# Nanobody substitutions against a DtxR-family repressor

The surface covered by the nanobody was mostly helical, with some strand and loop, and mixed aliphatic and aromatic side chains with polar and charged ones. It belonged to an iron (metal) dependent repressor of the DtxR family from Sharpea, possibly a single domain of that protein. All structures and outcomes here came from model predictions, and none from experiment.

Target sequence: MEERHLTESEEDYLESVLMITKEKGVCHSVDIVNHLQHRKSSVSVALSKLEEKGYLRKEGRDIILSDAGMKAAMHVYERHLFFKNTLMELGIDENQAEEEACAIEHDISDDTFRRIQARVQELRGEQ

Starting nanobody (VHH): QVQLQESGGGLVQAGGSLRLSCAASRSFSDVFFMNWYRQPPGMQRELVATIIGRGTTTYADSVKGRFTISRDRARNTVYLQMNSLKPEDTGVYYCNAKEYNGDEPKFEDYWGQGTQVTVSS

Co-folded model of the target and the binder:
Amino acid sequence: MEERHLTESEEDYLESVLMITKEKGVCHSVDIVNHLQHRKSSVSVALSKLEEKGYLRKEGRDIILSDAGMKAAMHVYERHLFFKNTLMELGIDENQAEEEACAIEHDISDDTFRRIQARVQELRGEQ
Amino acid sequence: QVQLQESGGGLVQAGGSLRLSCAASRSFSDVFFMNWYRQPPGMQRELVATIIGRGTTTYADSVKGRFTISRDRARNTVYLQMNSLKPEDTGVYYCNAKEYNGDEPKFEDYWGQGTQVTVSS
């Protein structure tokens, strides 16, 4: 598997494919257009680049995450929800929490994320 | 391929607490979602809580602050701690898992048989 790195935008696309597939059972490009509200041409370019990098493949209209794509998407999605929910618990309004969660989730290492997550869960009494 | 078994339901007075358990017949891969759904009498099944991967949780607005989903990885078990129960929490509670195992391009979807929760006023 030849992988370099993912941009924040690329991670958002992979996350979108995961969420759509989880909800609908299958993901088509139009679902991503509607989910992210990006232009169809931008979605097409992003999907082609991610396919070239080995994070997904196209089978007809179906957009299917590879194992690497699924792991990357899950990683981003879990971090996104964690930061959004934590910010909202601190009293940050949902729209701002969403925006700031997106900004944070791409810049933090997995080790740092896991340490923060574990500490916050401990403080909430979650095990 | 995976069997889910709920337990812990029952009859409880409003304001009370219950703890539901969902035992899985094996451990899941790294890419999975565990969900609790409920089906109130005469209504459609609705999502209550989700635990993702290693432990990020989300909740329906109607239960936020009262319910806590958690997980025991060693026992392959997910819990739903339900506090401050209300009559509107009455329903059949279902455990659901979605797993990506790499052999198929789609999530495998597993459901338990459900456990009844009845909250009397």

Residues are numbered sequentially along each chain, without an antibody numbering scheme. Every substitution was in the binder, and each mutant was built from and compared with the incumbent, the best design so far. The first incumbent, the starting nanobody, could not be placed reliably on the target.

## 1. Gly102Ala

Applied to the starting design, Gly102Ala was predicted to favor binding. The nanobody now adopted a credible pose, in which this CDR3 alanine just grazed target Asp67. So light a contact explained little, though replacing a flexible glycine may have steadied the loop. The mutant became the incumbent.

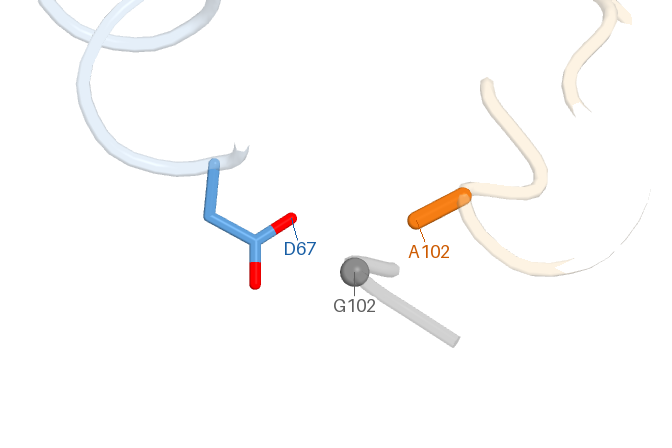
Gly102Ala beside target Asp67, with old side chains in gray, new ones in orange and target residues in blue. Each close-up shows one of several predicted models, with close polar atoms joined by dashes; the text goes by what most predictions agree on, which may be fewer bonds.

## 2. Val31Gly/Ala102Leu

Val31Gly/Ala102Leu on the binder sent predicted binding down against the incumbent. Val31 in CDR1 had rested on target Met70 and Met74, and Ala102 had brushed target Asp67, but the mutant had no dependable pose. Either lost hydrophobic contact or added bulk in CDR3 could have been responsible. Neither substitution was kept.

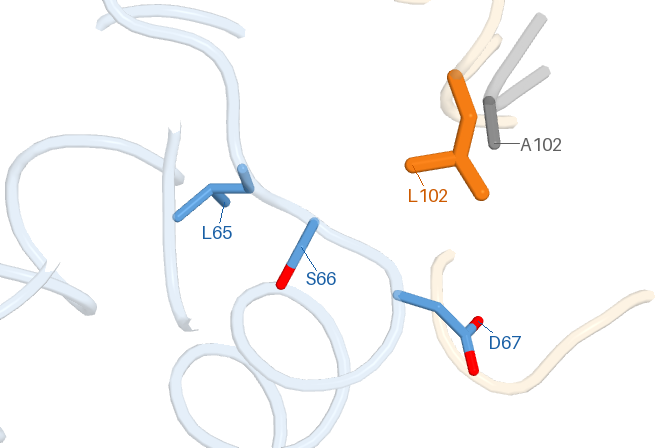
Ala102Leu with target Leu65, Ser66 and Asp67.

## 3. Tyr59Arg

In a word, the prediction for Tyr59Arg was neutral. The CDR2 tyrosine had lain against target Glu126 and hydrogen-bonded to it. Arginine formed salt bridges with target Glu89 and Glu126 but came near target Arg124, where repulsion may have offset the gain. Elsewhere, binder Arg54 gained contact with target Glu78, while binder Thr57 lost its hydrogen bond to Glu126. Tyr59 stayed.

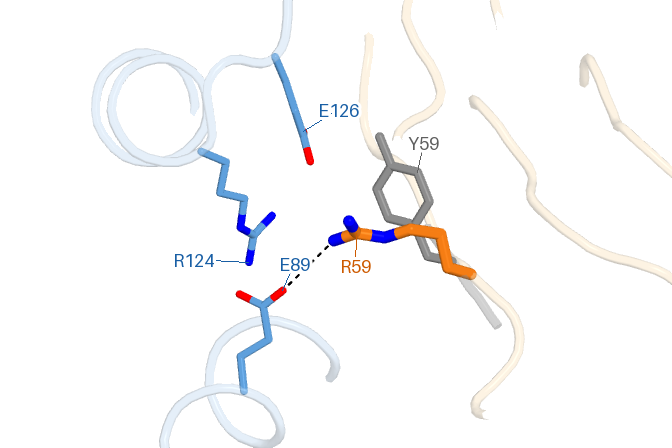
Tyr59Arg with target Glu89, Arg124 and Glu126.

## 4. Thr56Val/Phe107Ala

Predicted affinity after Thr56Val/Phe107Ala was greatly reduced. Thr56 in CDR2 had hydrogen-bonded to target Glu78 and Gln117 and nestled against Glu78 and Phe82. Phe107 in CDR3 had covered target Leu18, Thr21 and Lys22. With a hydroxyl and an aromatic ring removed together, the pose became uncertain, and the cost could not be assigned to either alone. The pair was dropped.

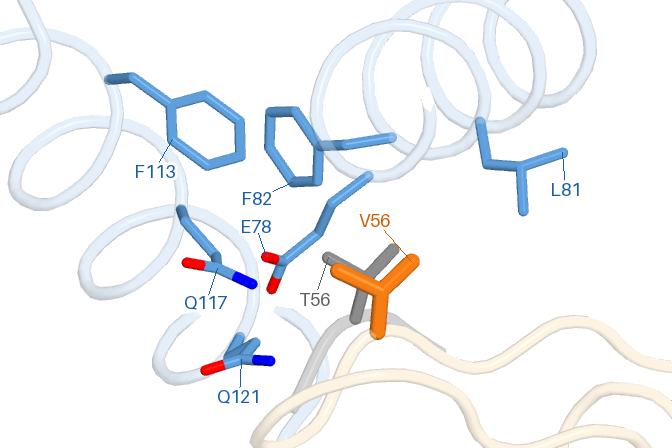
Thr56Val among target Glu78, Leu81, Phe82, Phe113, Gln117 and Gln121.

## 5. Thr56Asn

For Thr56Asn, the computed consequence was far worse binding. Asparagine can also donate and accept hydrogen bonds, yet no reliable pose replaced the threonine's contacts with target Glu78, Phe82 and Gln117. This suggested that polarity was not enough and that side-chain shape mattered here. The incumbent stood.

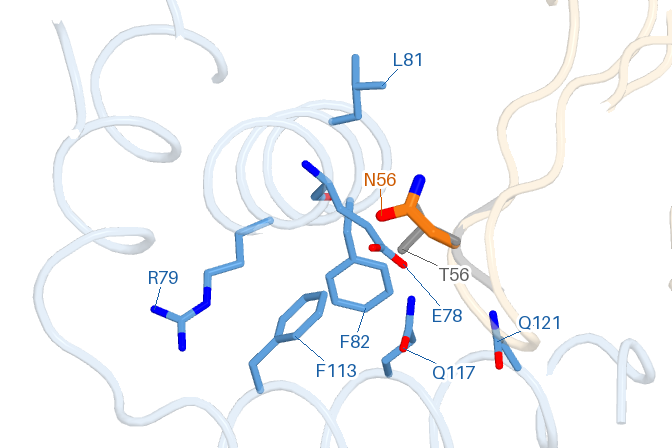
Thr56Asn laid onto the earlier design's pose, with target Glu78, Arg79, Leu81, Phe82, Phe113, Gln117 and Gln121.

## 6. Tyr59Asn

Applied to the incumbent, Tyr59Asn was predicted to disfavor binding. The tyrosine's hydrogen bond and close contact with target Glu126 gave way to an uncertain placement. Since the long arginine had been tolerated at this CDR2 position, asparagine perhaps lacked the necessary reach. It was discarded.

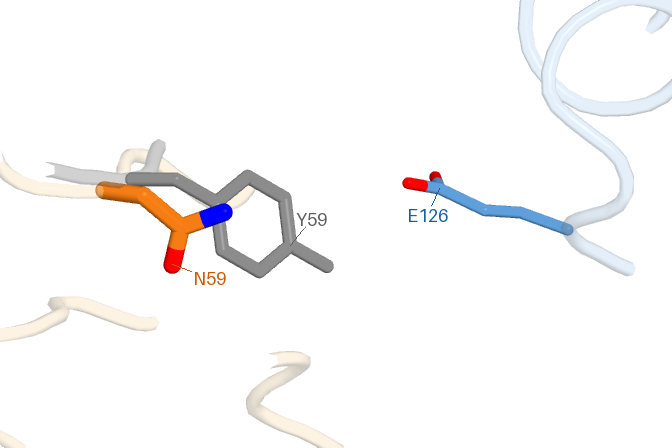
Tyr59Asn beside target Glu126.

## 7. Phe32Gly/Tyr100Phe

With Phe32Gly/Tyr100Phe on the binder, modelled binding fell far below the incumbent's. Phe32 in CDR1 had only skimmed target Met74, while Tyr100 in CDR3 had leaned on target Met70. The mutant could not be positioned with confidence. Glycine may have loosened CDR1, or the tyrosine hydroxyl may have mattered, but these contacts did not settle the question. Both substitutions were rejected.

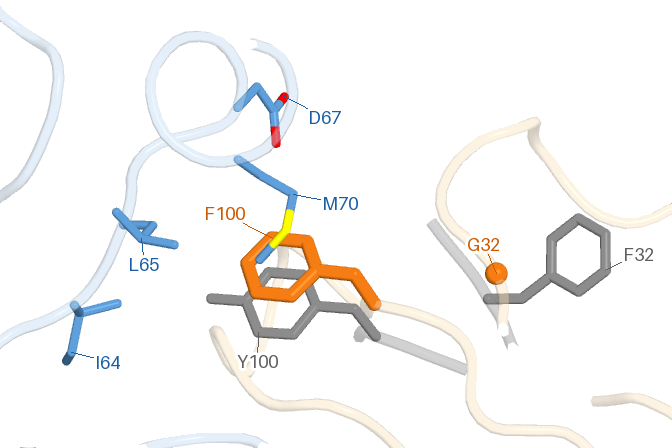
Tyr100Phe and Phe32Gly with target Ile64, Leu65, Asp67 and Met70.

## 8. Ile52Met

Summed up briefly, the prediction for Ile52Met was far better. Isoleucine in CDR2 had contacted target Tyr77 and Glu78, and methionine kept both while reaching target Leu81. Its longer, unbranched side chain plausibly fitted this helical surface more closely and let the loop settle. Consistent with that, binder Gly53 gained a backbone hydrogen bond to target Glu78, and binder Arg54 came to rest against target His75 and Glu78. This mutant took over as incumbent.

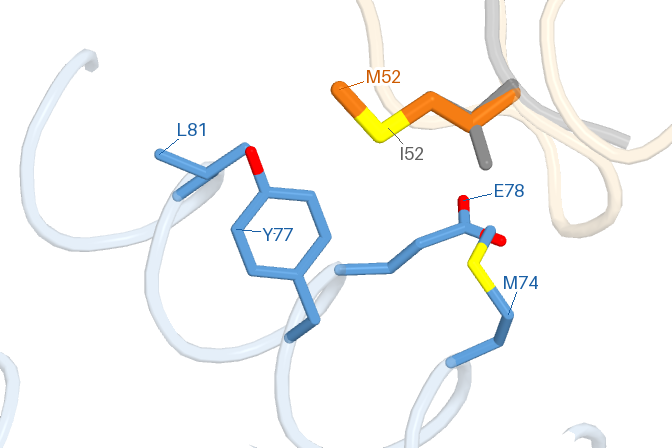
Ile52Met with target Met74, Tyr77, Glu78 and Leu81.

## 9. Met52Ile/Arg54Leu

Expected affinity after Met52Ile/Arg54Leu was reduced. Returning to isoleucine gave up target Leu81. Also in CDR2, Arg54 had made a hydrogen bond to target His75 and a salt bridge to target Asp110, which a leucine side chain cannot supply. Leu54 retained contact and a backbone hydrogen bond with target Glu78 and met target Arg114, but binder Gly53 lost its bond to Glu78. The reversion alone might have explained the decline, so the value of Arg54 remained unclear. The incumbent was kept.

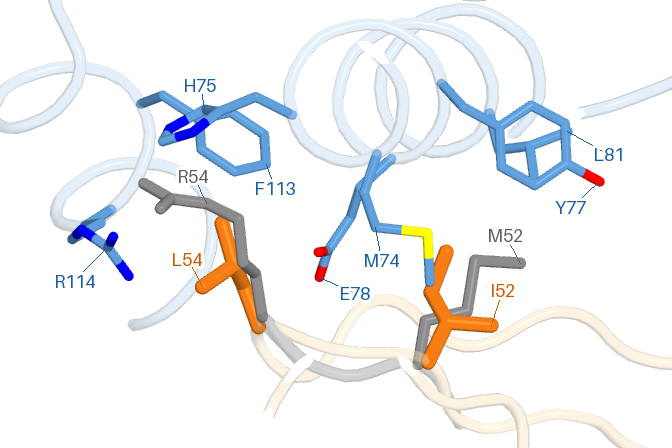
Arg54Leu and Met52Ile with target Met74, His75, Tyr77, Glu78, Leu81, Phe113 and Arg114.

## 10. Thr56Leu

The modelled consequence of Thr56Leu was that binding worsened sharply. Leucine preserved the backbone hydrogen bond to target Glu78 and still lay against target Glu78, Leu81 and Phe82, but the hydroxyl's bonds to Glu78 and Gln117 disappeared. Binder Gly55 also lost backbone bonds to target Glu78 and Gln121, and binder Thr57 no longer rested on target Glu126. The larger side chain may have displaced its CDR2 neighbors. It was not carried forward.

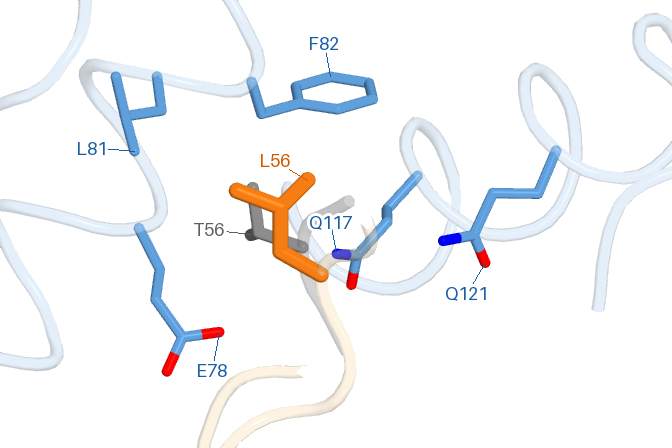
Thr56Leu with target Glu78, Leu81, Phe82, Gln117 and Gln121.

## 11. Phe33Gln

Introduced into the incumbent, Phe33Gln strongly disfavored predicted binding. The CDR1 ring had sat against target Lys22, Met74 and Tyr77, and with glutamine no trustworthy pose emerged. A flexible polar amide was probably a poor replacement for a flat hydrophobic face on this patch. Phe33 was retained.

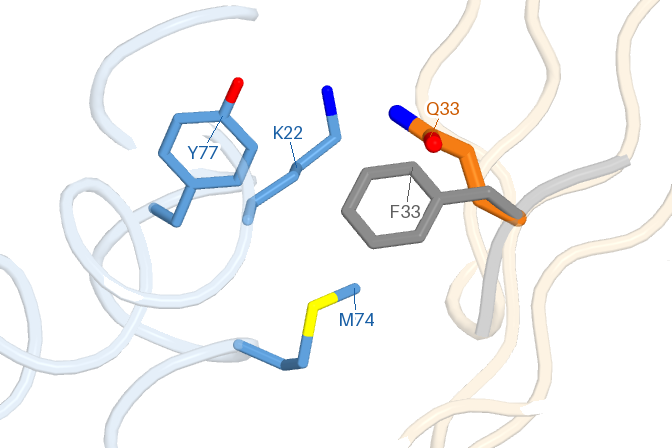
Phe33Gln laid onto the earlier design's pose, with target Lys22, Met74 and Tyr77.

## 12. Met52Asn/Phe107Leu

Met52Asn/Phe107Leu on the binder took computed binding steeply down from the incumbent. Met52 had spanned target Tyr77, Glu78 and Leu81, and Phe107 had lain across target Leu18, Thr21, Lys22 and Met70. The mutant's placement was unresolved. A shorter, polar residue in CDR2 or the missing ring in CDR3 could each have weakened a hydrophobic contact. Neither was adopted.

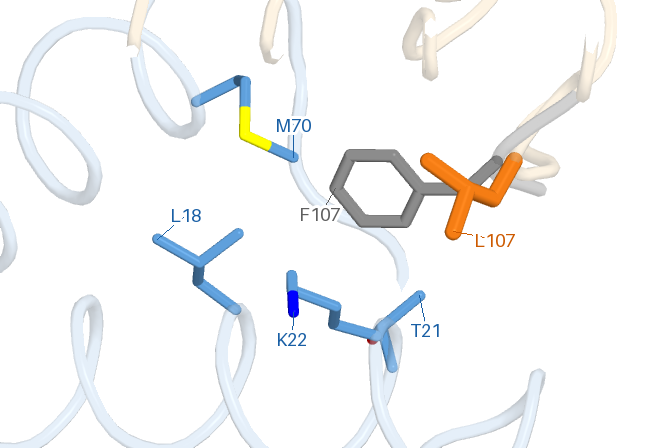
Phe107Leu laid onto the earlier design's pose, with target Leu18, Thr21, Lys22 and Met70.

## 13. Thr56Val/Pro105Gly

The one-word prediction for Thr56Val/Pro105Gly was better. Val56 kept the backbone bond to target Glu78 and contact with Glu78 and Phe82, while giving up the hydroxyl's bonds and target Leu81. Binder Gly55 lost its bond to Glu78, and binder Thr57 its close fit against target Glu126. In CDR3, Pro105 had pressed on target Ile64, whereas glycine only brushed target Thr21, Gly25 and Ile64. Binder Asp103 gained a backbone hydrogen bond to target Arg57.

A more flexible CDR3 may have allowed that bond, although neither substitution could be credited alone. The hydroxyl at binder position 56 was dispensable in this background, perhaps because valine, unlike asparagine or leucine, shares threonine's compact, beta-branched shape. Both substitutions entered the incumbent.

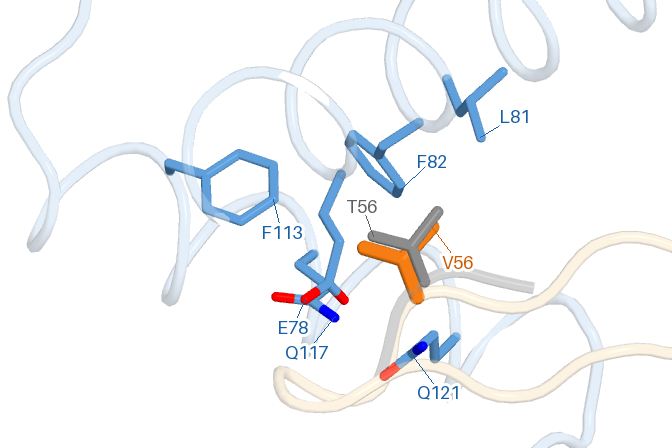
Thr56Val with target Glu78, Leu81, Phe82, Phe113, Gln117 and Gln121.

## 14. Phe32Trp

Predicted affinity after Phe32Trp was essentially unchanged. The larger CDR1 ring kept target Met70 and Met74 and added Lys71. Binder Met52 gained target Met74, while binder Lys98 lost target Lys22, so gains and losses may have balanced. Phe32 stayed.

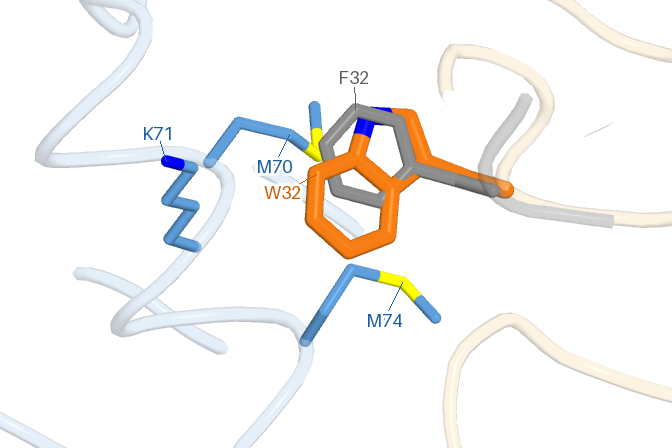
Phe32Trp with target Met70, Lys71 and Met74.

## 15. Thr57Ile

As for Thr57Ile, modelled binding held about level. This CDR2 position exchanged a hydrogen bond to target Glu126 for nonpolar contact with the same residue, apparently an even trade. The incumbent kept its threonine.

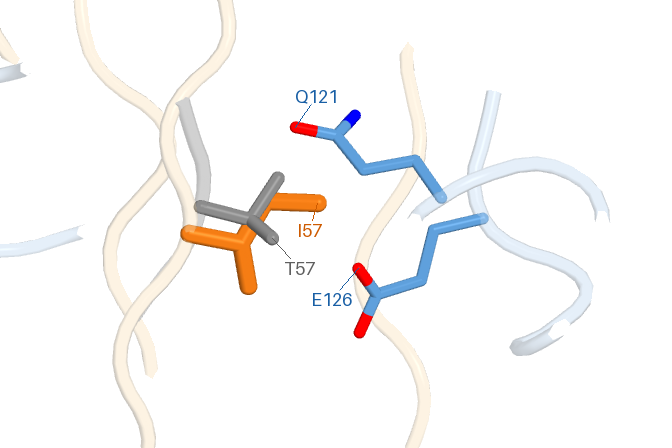
Thr57Ile with target Gln121 and Glu126.

## 16. Val31Phe/Phe32Trp

Applied to the incumbent, Val31Phe/Phe32Trp was predicted to disfavor binding heavily, and the pose changed. Val31 had by now no consistent target contact, and its replacement merely grazed target Lys22. Binder residue 32 moved from target Met70 and Met74 to Leu18, Lys22 and Tyr77. Since Phe32Trp alone had been neutral, the likely cause was added bulk at position 31, by itself or beside tryptophan in CDR1. The pair was dropped.

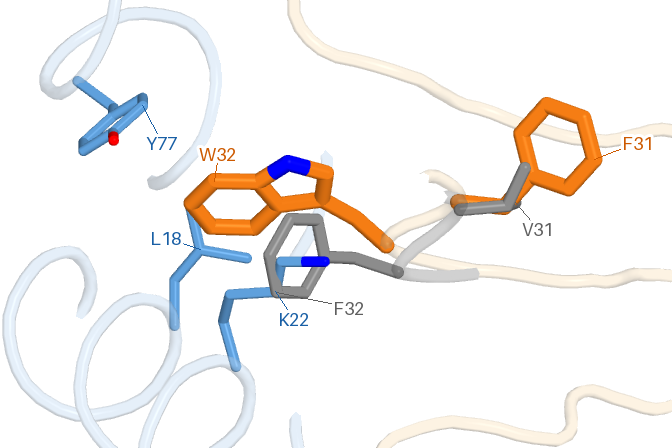
Phe32Trp and Val31Phe, with the old binder laid onto the new pose, beside target Leu18, Lys22 and Tyr77.

## The resulting design

The best design carried Ile52Met/Thr56Val/Gly102Ala/Pro105Gly. It was predicted to bind far better than the start, with a confidently modelled interface.

Final sequence: QVQLQESGGGLVQAGGSLRLSCAASRSFSDVFFMNWYRQPPGMQRELVATIMGRGVTTYADSVKGRFTISRDRARNTVYLQMNSLKPEDTGVYYCNAKEYNADEGKFEDYWGQGTQVTVSS

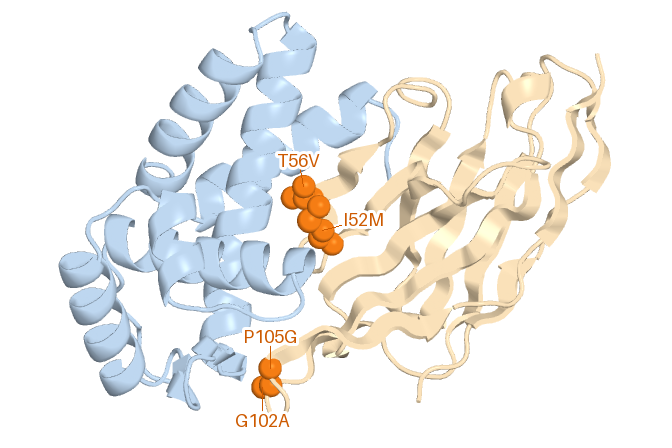
The whole final complex, with the target in pale blue, the binder in pale orange and side chains differing from the start as orange spheres.

## What this target wants from a binder

The predictions favored a CDR2 fitted closely around target Glu78. That meant methionine at binder position 52 to reach target Leu81, backbone hydrogen bonds from binder residues 54 to 56, and a small beta-branched side chain at 56, where asparagine and leucine fared badly. Near target Glu126, binder position 57 accepted threonine or isoleucine, and 59 accepted tyrosine or arginine but not the shorter asparagine.

Binder aromatics covered the patch around target Lys22, Met70, Met74 and Tyr77. Phe33 had the clearest support, and position 32 took phenylalanine or tryptophan, while the case for Tyr100 and Phe107 rested on contacts and paired substitutions. In CDR3, the predictions also favored Ala102, and Gly105 when paired with Val56. They argued against making the hydrophobic anchors polar, stripping away their rings, or crowding CDR1 with large aromatics at both 31 and 32.